Designing a minibinder against a bacterial mRNA interferase

How can a small helical protein grip a surface that mixes greasy side chains with charged, polar loops? At this site on the mRNA interferase from the endosymbiont GvMRE of Glomus versiforme, strands present aromatic and aliphatic groups, while nearby loops offer acids, lysines and exposed backbone. A binder has to cover the nonpolar parts without stranding polar groups away from water.

Target sequence: MVKMKKSNKDNVRSTVSKGEVYWFDPLKKTEENVSPLVVILSGKVHNKFSSNVIFNTASSQNVETVRKFFEVACEIANKKIKVSASVIHMLRKKTFLEKAIYLGELRPEKVKEINEKIKLILDLD

Starting binder, 93 residues: MSAEERMRRLFRANAEAVGEEDARTLLRIVEEGYRSGNLRRAARRIFRRRGWDVREFEIKLDRARRHGLDEEDAVAAILLQFLREERRRRRRR

The predicted pose of the binder on its target:
């Protein structure tokens, strides 16, 4: 029995789930082309047991031009975004959760597409 | 989905993290501002009343707009971010 899985009913945003989309804008000015949109890449085991989260960046810029092997066209709340599967960041979960604002989650099919791109990008089978 | 409905959704989705009562209060002010064509003005007023730095609001809004986010979504996210930070500070660390 998995007592520590997310079925805990506190529903507090004390953890993240793969495919969730967040607004994460920690600072600053010099990153003019870095979007504050991020999509959780790390899976259930990592999110539960690690002190870190791993995520991709996403953008609402130029959503009509999607790079086939590196980007996935997605939607949240009927707004188009594209996820950069090759742009991967890791951050302390506590730091992320202190500032991140939940925006929604991707459809499962899109999460699968991102996974497929990751496999190709990293030469995984 | 309308801009107003999206803002409402964002506030409700984050209400536990930022405080249910505060989320409802800010959402009401934001909705009134949006309906009267004064969304940014309403957001600045909230910043001033809470002692938050209005310059930070403007910088973050400008950055969000440069990245293609609608003003409504950006204002909601920024307000929620500051409200969350304020709540954490009140916990006396």
């Amino acid at each position: 029995m998995v007592k520590m899985k997310k079925s805990n009913k506190d529903n507090v945003r004390s953890t993240v789930s793969k495919g969730e989309v967040y607004w994460f804008d920690p600072l600053k000015k010099t990153e003019e082309n870095v979007s504050p949109l991020v999509v959780i890449l790390s899976g259930k085991v990592h999110n539960k047991f690690s002190s870190n989260v791993i995520f991709n960046t996403a953008s609402s810029q130029n959503v009509e031009t999607v790079r086939k092997f590196f980007e996935v066209a997605c939607e949240i709340a009927n707004k188009k975004i594209k996820v950069s599967a090759s742009v991967i960041h890791m951050l302390r979960k506590k730091t992320f959760l202190e500032k991140a604002i939940y925006l929604g989650e991707l459809r499962p099919e899109k999460v699968k597409e991102i996974n497929e791109k990751i496999k190709l990008i990293l030469d995984l089978d | 989905m309308s801009a107003e409905e999206r803002m409402r959704r964002l506030f409700r989705a984050n209400a536990e993290a930022v405080g249910e009562e505060d989320a409802r209060t800010l959402l009401r002010i934001v909705e009134e501002g949006y309906r009267s064509g004064n969304l940014r003005r309403a957001a600045r007023r909230i910043f001033r009343r809470r002692g938050w730095d209005v310059r930070e609001f403007e910088i973050k809004l400008d950055r969000a707009r440069r990245h293609g986010l609608d003003e409504e979504d950006a204002v909601a996210a920024i307000l929620l971010q500051f409200l969350r930070e304020e709540r954490r500070r009140r916990r006396r660390r």

All structures and changes in binding described here come from computation, with none measured in the laboratory. Each variant is built on and compared with the template, the best design so far. Substitutions always refer to the binder.

What does T25R/R45E do in helices 2 and 3? Prediction: the variant outperforms the starting design in silico. Neither position touches the target steadily, before or after. Elsewhere, the backbone of binder His67 gains a hydrogen bond to target Ser59, but the contacts leave the cause unclear. Both substitutions enter the template.

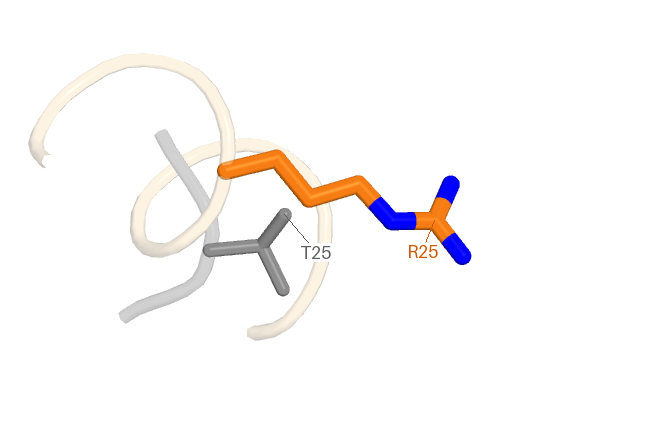
T25R has no target residue close enough to draw; close-ups show the old side chain in gray, the new one in orange and target residues in blue. Each close-up shows one of several predicted models, with close polar atoms joined by dashes; only those that persist from model to model count as bonds in the text.

How does R6L/Q81R, in helices 1 and 5, compare? Prediction: affinity is expected to fall sharply, and no reliable bound structure emerges. In the template, binder Arg6 lies against target Lys79 despite their like charges, and Gln81 hydrogen-bonds to target Trp23 and the backbone of Asp25. A longer, charged arginine may be unable to reproduce those bonds, though R6L could also contribute.

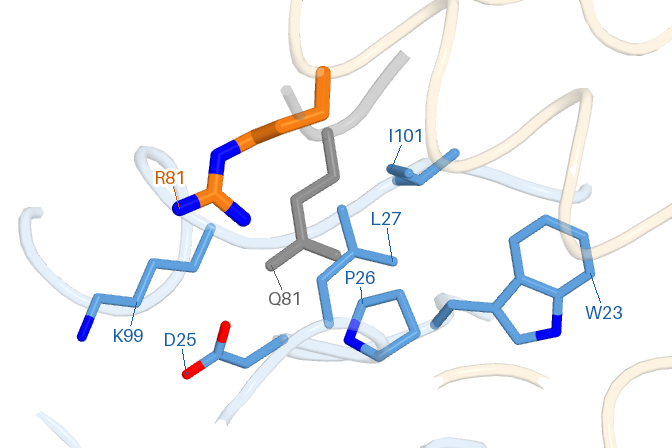
Q81R is shown with target Trp23, Asp25, Pro26, Leu27, Lys99 and Ile101.

What happens with A77N/E85D in helix 5? Prediction: this pair badly underperforms in silico. Binder Asn77 rests on target Trp23, as alanine did. Asp85 forms a salt bridge with target Lys99, where glutamate only grazed Leu27, but binder Asn14 stops packing against target Tyr102. A bigger, polar group may fit poorly against the tryptophan, and both new residues favor helices less than the old ones.

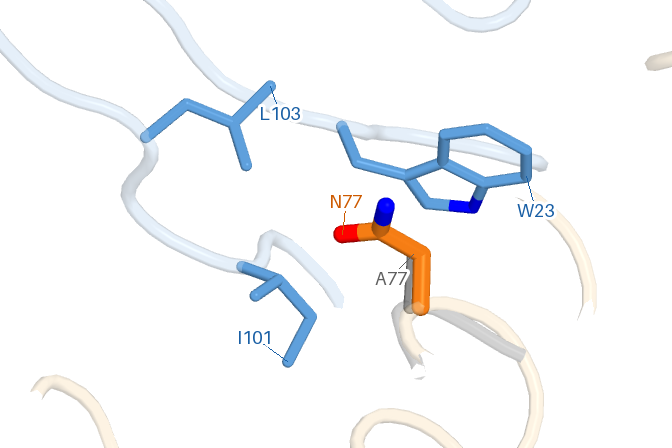
A77N is shown with target Trp23, Ile101 and Leu103.

What about K60Y/G68L, in helix 4 and the following loop? Prediction: the computed affinity is far lower, with no dependable docking. Binder Lys60 makes a salt bridge with target Asp25, hydrogen-bonds to the backbone of Asp25 and Pro26, and leans on Leu27. Tyrosine cannot supply that charge. Binder Gly68 only brushes target Ser60 and Gln61, but leucine could restrict the turn it makes, so either substitution may be responsible.

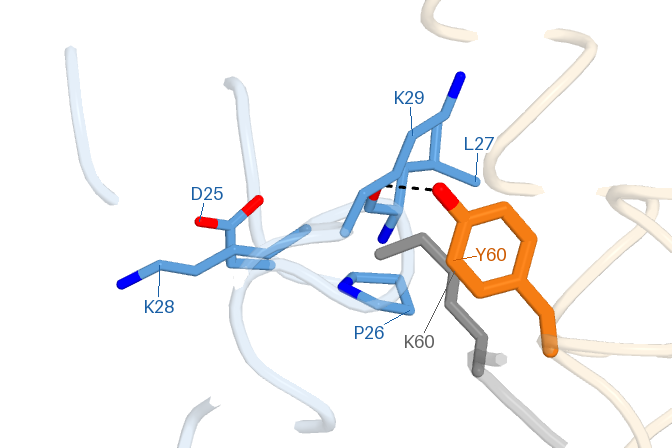
K60Y is shown with the target loop from Asp25 to Lys29.

How does A17L/L69E fare, in helix 1 and the loop before helix 5? Prediction: it is expected to reduce affinity greatly, and its placement on the target is uncertain. Binder Ala17 has no steady target contact, whereas Leu69 nestles against target Trp23 and Leu37. Putting a carboxylate on this hydrophobic patch is the likelier cause, since a charge is costly to pull out of water.

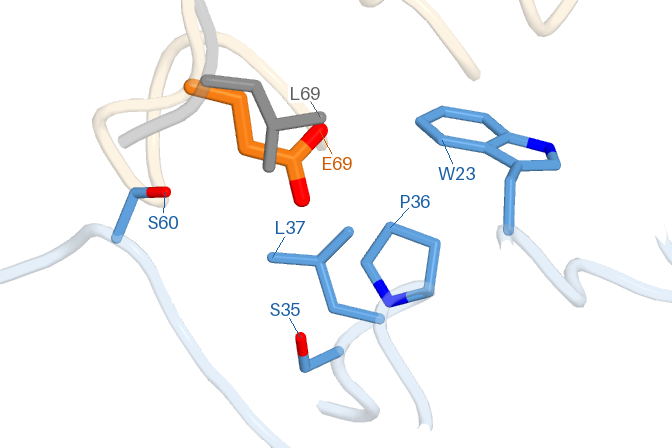
L69E, overlaid on the template's pose, is shown with target Trp23, Ser35, Pro36, Leu37 and Ser60.

What follows from A13E/E56D in helices 1 and 4? Prediction: affinity is expected to stay about level. Binder Ala13 hardly reaches target Arg13 and Tyr102, while the longer glutamate packs against Tyr102. Shortening binder Glu56 removes a marginal contact with target Leu27. The effects may be small or may cancel, and the template is unchanged.

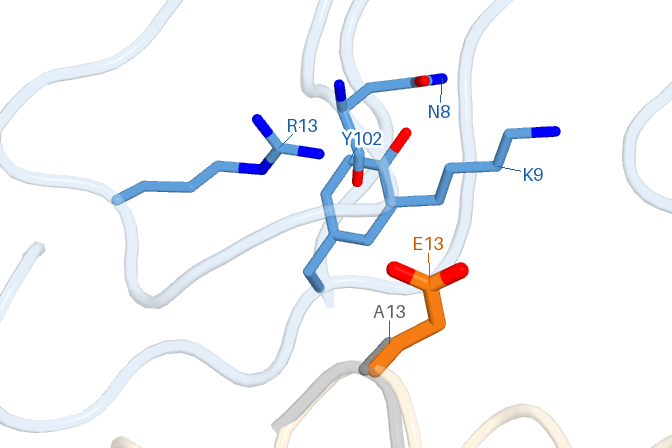
A13E is shown with target Asn8, Lys9, Arg13 and Tyr102.

What does H67N do at the end of helix 4? Prediction: this substitution is expected to enhance affinity. Binder His67 lies across target Asn33 through Pro36. Asparagine stays against Ser35 and Pro36 and adds hydrogen bonds to Asn33 and the backbone of Val34, while the binder's backbone bonds to target Ser59, Ser60 and Gln61 persist. A compact amide appears to suit this polar loop better than a ring.

Further along, binder Glu56 and Ile59 now meet target Lys28 and Lys29, respectively, and Lys60 bonds to the backbone of target Leu27. Binder Arg84 loses its bond to the backbone of target Glu98. H67N joins the template.

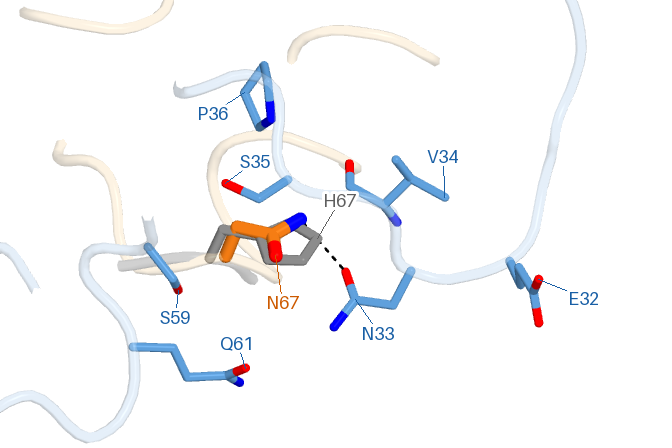
H67N is shown with target Glu32 through Pro36, Ser59 and Gln61.

How does E16L/E56D, in helices 1 and 4, perform? Prediction: it falls far below the template in silico. Binder Glu16 only skims target Lys9, and leucine finds no steady partner. Asp56 gives up the packing on target Lys28. Binder Ile59 also leaves target Lys29, and the hydrogen bonds from binder Lys60 to target Leu27 and binder Asn67 to target Asn33 disappear. E56D was tolerated alongside A13E, so either its length matters more in this template or E16L does the harm.

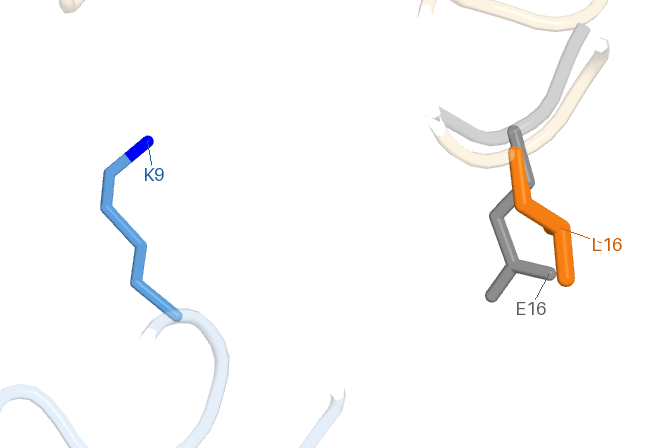
E16L is shown with target Lys9.

What is the effect of E4F near the start of helix 1? Prediction: the modelled affinity is essentially unchanged. Neither glutamate nor phenylalanine makes steady contact with the target, so the ring presumably has nothing there to cover. The substitution is not kept.

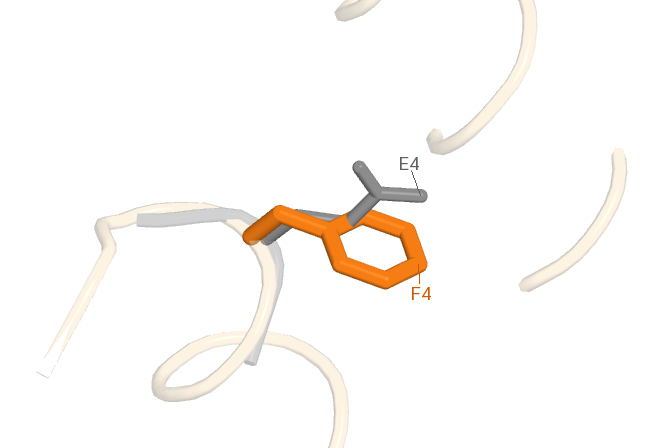
E4F is shown with no target residue near enough to draw.

What about A74P/L80N in helix 5? Prediction: the variant underperforms by a wide margin in silico and yields no trustworthy complex. Binder Ala74 sits against target Trp23, and Leu80 against target Ile101. Proline can disrupt a helix, and asparagine takes away a hydrophobic partner, so both are plausible causes.

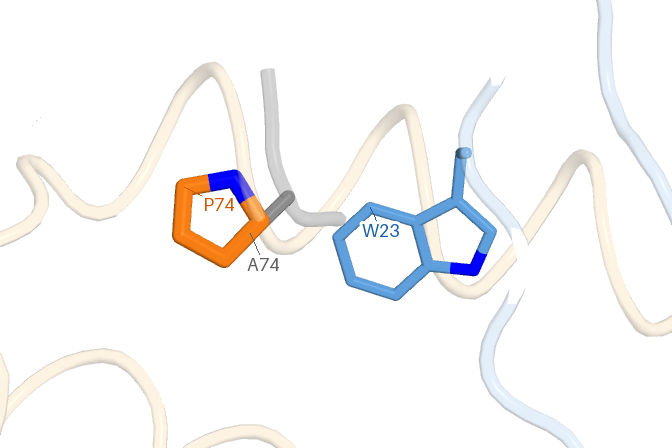
A74P, overlaid on the template's pose, is shown with target Trp23.

How does A13Q/R84L, in helices 1 and 5, compare? Prediction: the computed affinity is higher. Binder Gln13 packs against target Tyr102, which alanine scarcely reached. Binder Arg84 touched target Glu98 and hydrogen-bonded to the backbone of Leu97 and Ala100; leucine trades those bonds for packing across Glu98, Lys99 and Ile101. Binder Lys60 and Glu85 also settle against target Asp25 and Lys99, respectively.

Since A13E made a similar contact without a net gain, the added nonpolar packing at position 84 may matter more, but neither substitution is tested alone. Both are carried forward.

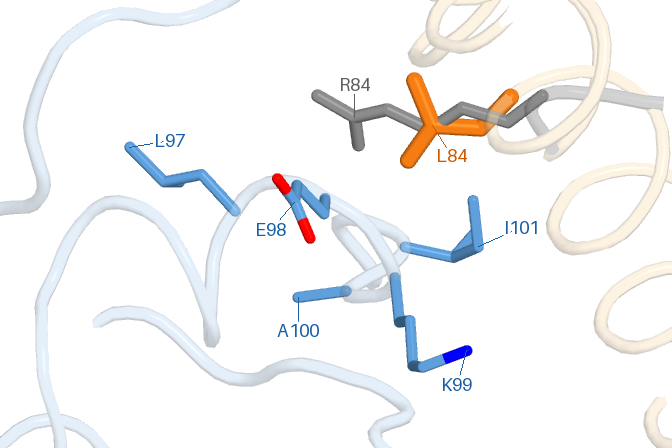
R84L is shown with target Leu97 through Ile101.

What does A77M do in helix 5? Prediction: it is expected to reduce affinity substantially. Methionine keeps the alanine's contact with target Trp23 and reaches Leu103 too, but binder Lys60 no longer packs against target Asp25. Together with the A77N variant, this suggests a tight space where a larger side chain, polar or not, disturbs the fit.

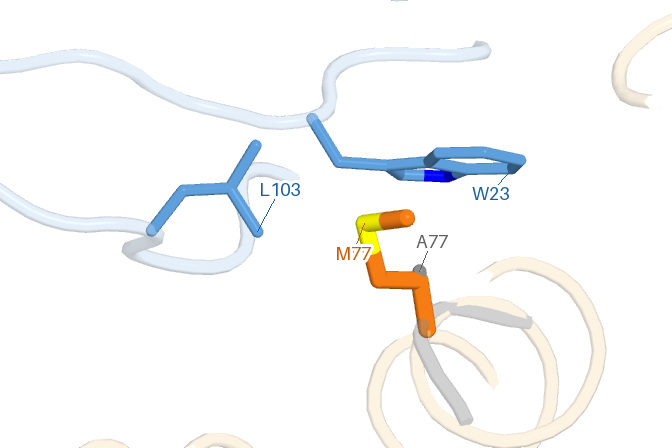
A77M is shown with target Trp23 and Leu103.

What comes of Q13W/Q81K in helices 1 and 5? Prediction: the computed affinity drops steeply, and the binding arrangement is unresolved. Tryptophan may be too bulky where binder Gln13 meets target Tyr102. Lysine replaces the amide that bonds to target Trp23 and Asp25. Both variants with a positive charge at binder position 81 fare poorly, which points toward keeping glutamine, although each carries a second substitution.

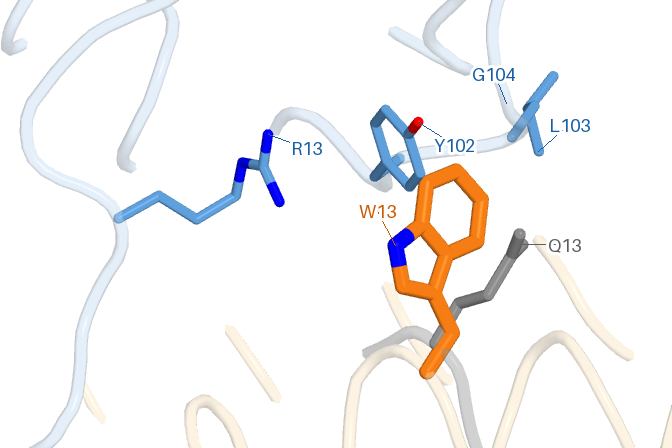
Q13W, overlaid on the template's pose, is shown with target Arg13, Tyr102, Leu103 and Gly104.

How does E21T/R66E, in helices 2 and 4, fare? Prediction: it strongly underperforms the template in silico. Binder position 21 has no steady target contact in either form, and position 66 keeps its backbone hydrogen bond to target Gln61. Binder Lys60 loses its packing on target Asp25, which hardly explains so large a drop. The new acid might be repelled by nearby target Glu31.

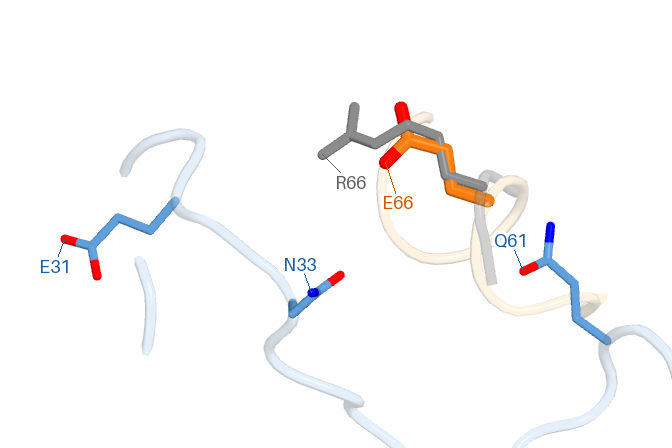
R66E is shown with target Glu31, Asn33 and Gln61.

What happens with E16L/L80Y in helices 1 and 5? Prediction: affinity is expected to be much lower, and no convincing bound pose is found. In this template, binder Glu16 rests against target Asn11 and Leu80 against target Ile101. Both tyrosine and asparagine at position 80 accompany large losses, suggesting a need for leucine's size and nonpolar character. However, E16L now also appears in two poor variants.

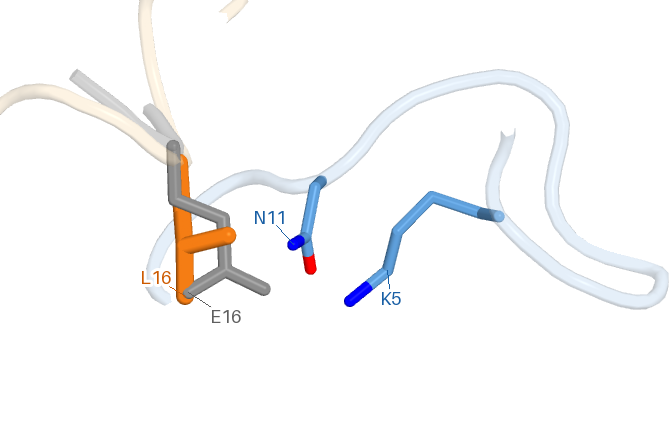
E16L, overlaid on the template's pose, is shown with target Lys5 and Asn11.

What is the effect of K60R/R88Y in helices 4 and 5? Prediction: the variant roughly matches the template in silico. Binder Arg60 retains lysine's hydrogen bonds to the backbone of target Asp25 and Leu27 but lacks its salt bridge. Tyr88 stays against target Glu98 and gives up arginine's contacts with Val12 and Leu97. Binder Asn14 gains packing on target Ile101, while Asn67 loses its backbone bond to target Ser60. These changes may offset one another, and neither substitution is kept.

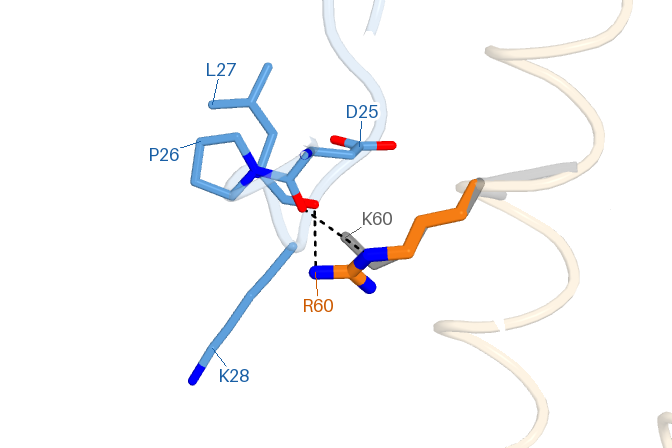
K60R is shown with target Asp25 through Lys28.

The best design overall carries A13Q/T25R/R45E/H67N/R84L. It far outperforms the starting binder in silico, and its interface is modelled with confidence.

Final sequence: MSAEERMRRLFRQNAEAVGEEDARRLLRIVEEGYRSGNLRRAAREIFRRRGWDVREFEIKLDRARRNGLDEEDAVAAILLQFLLEERRRRRRR

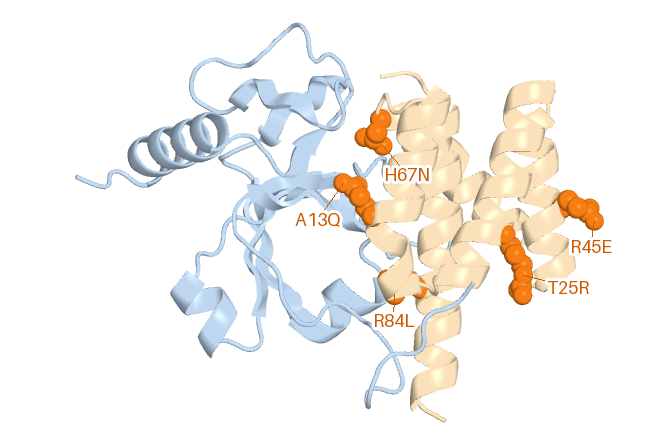
The final complex shows the target in pale blue, the binder in pale orange and the side chains that differ from the start as orange spheres.

What does this target want from a binder? The predictions favor close nonpolar packing around target Trp23 and Ile101: leucines at binder positions 69, 80 and 84, with small alanines at 74 and 77. Around that core, they favor neutral amides, with binder Gln81 bonding to target Trp23 and Asp25, Asn67 fitting the target's Asn33 loop, and Gln13 and Asn14 meeting target Tyr102. Lysine or arginine at binder position 60, supported by Arg63, suits target Asp25 and the adjoining backbone.

The clearest change to avoid is added bulk at binder position 77. With less certainty, because these substitutions come in pairs, the predictions also disfavor charge at 69 or 81, proline at 74, asparagine or tyrosine at 80, large rings at 13 or 60, leucine at 16 and an acid at 66. A new contact is worth judging by what it does to the rest of the interface.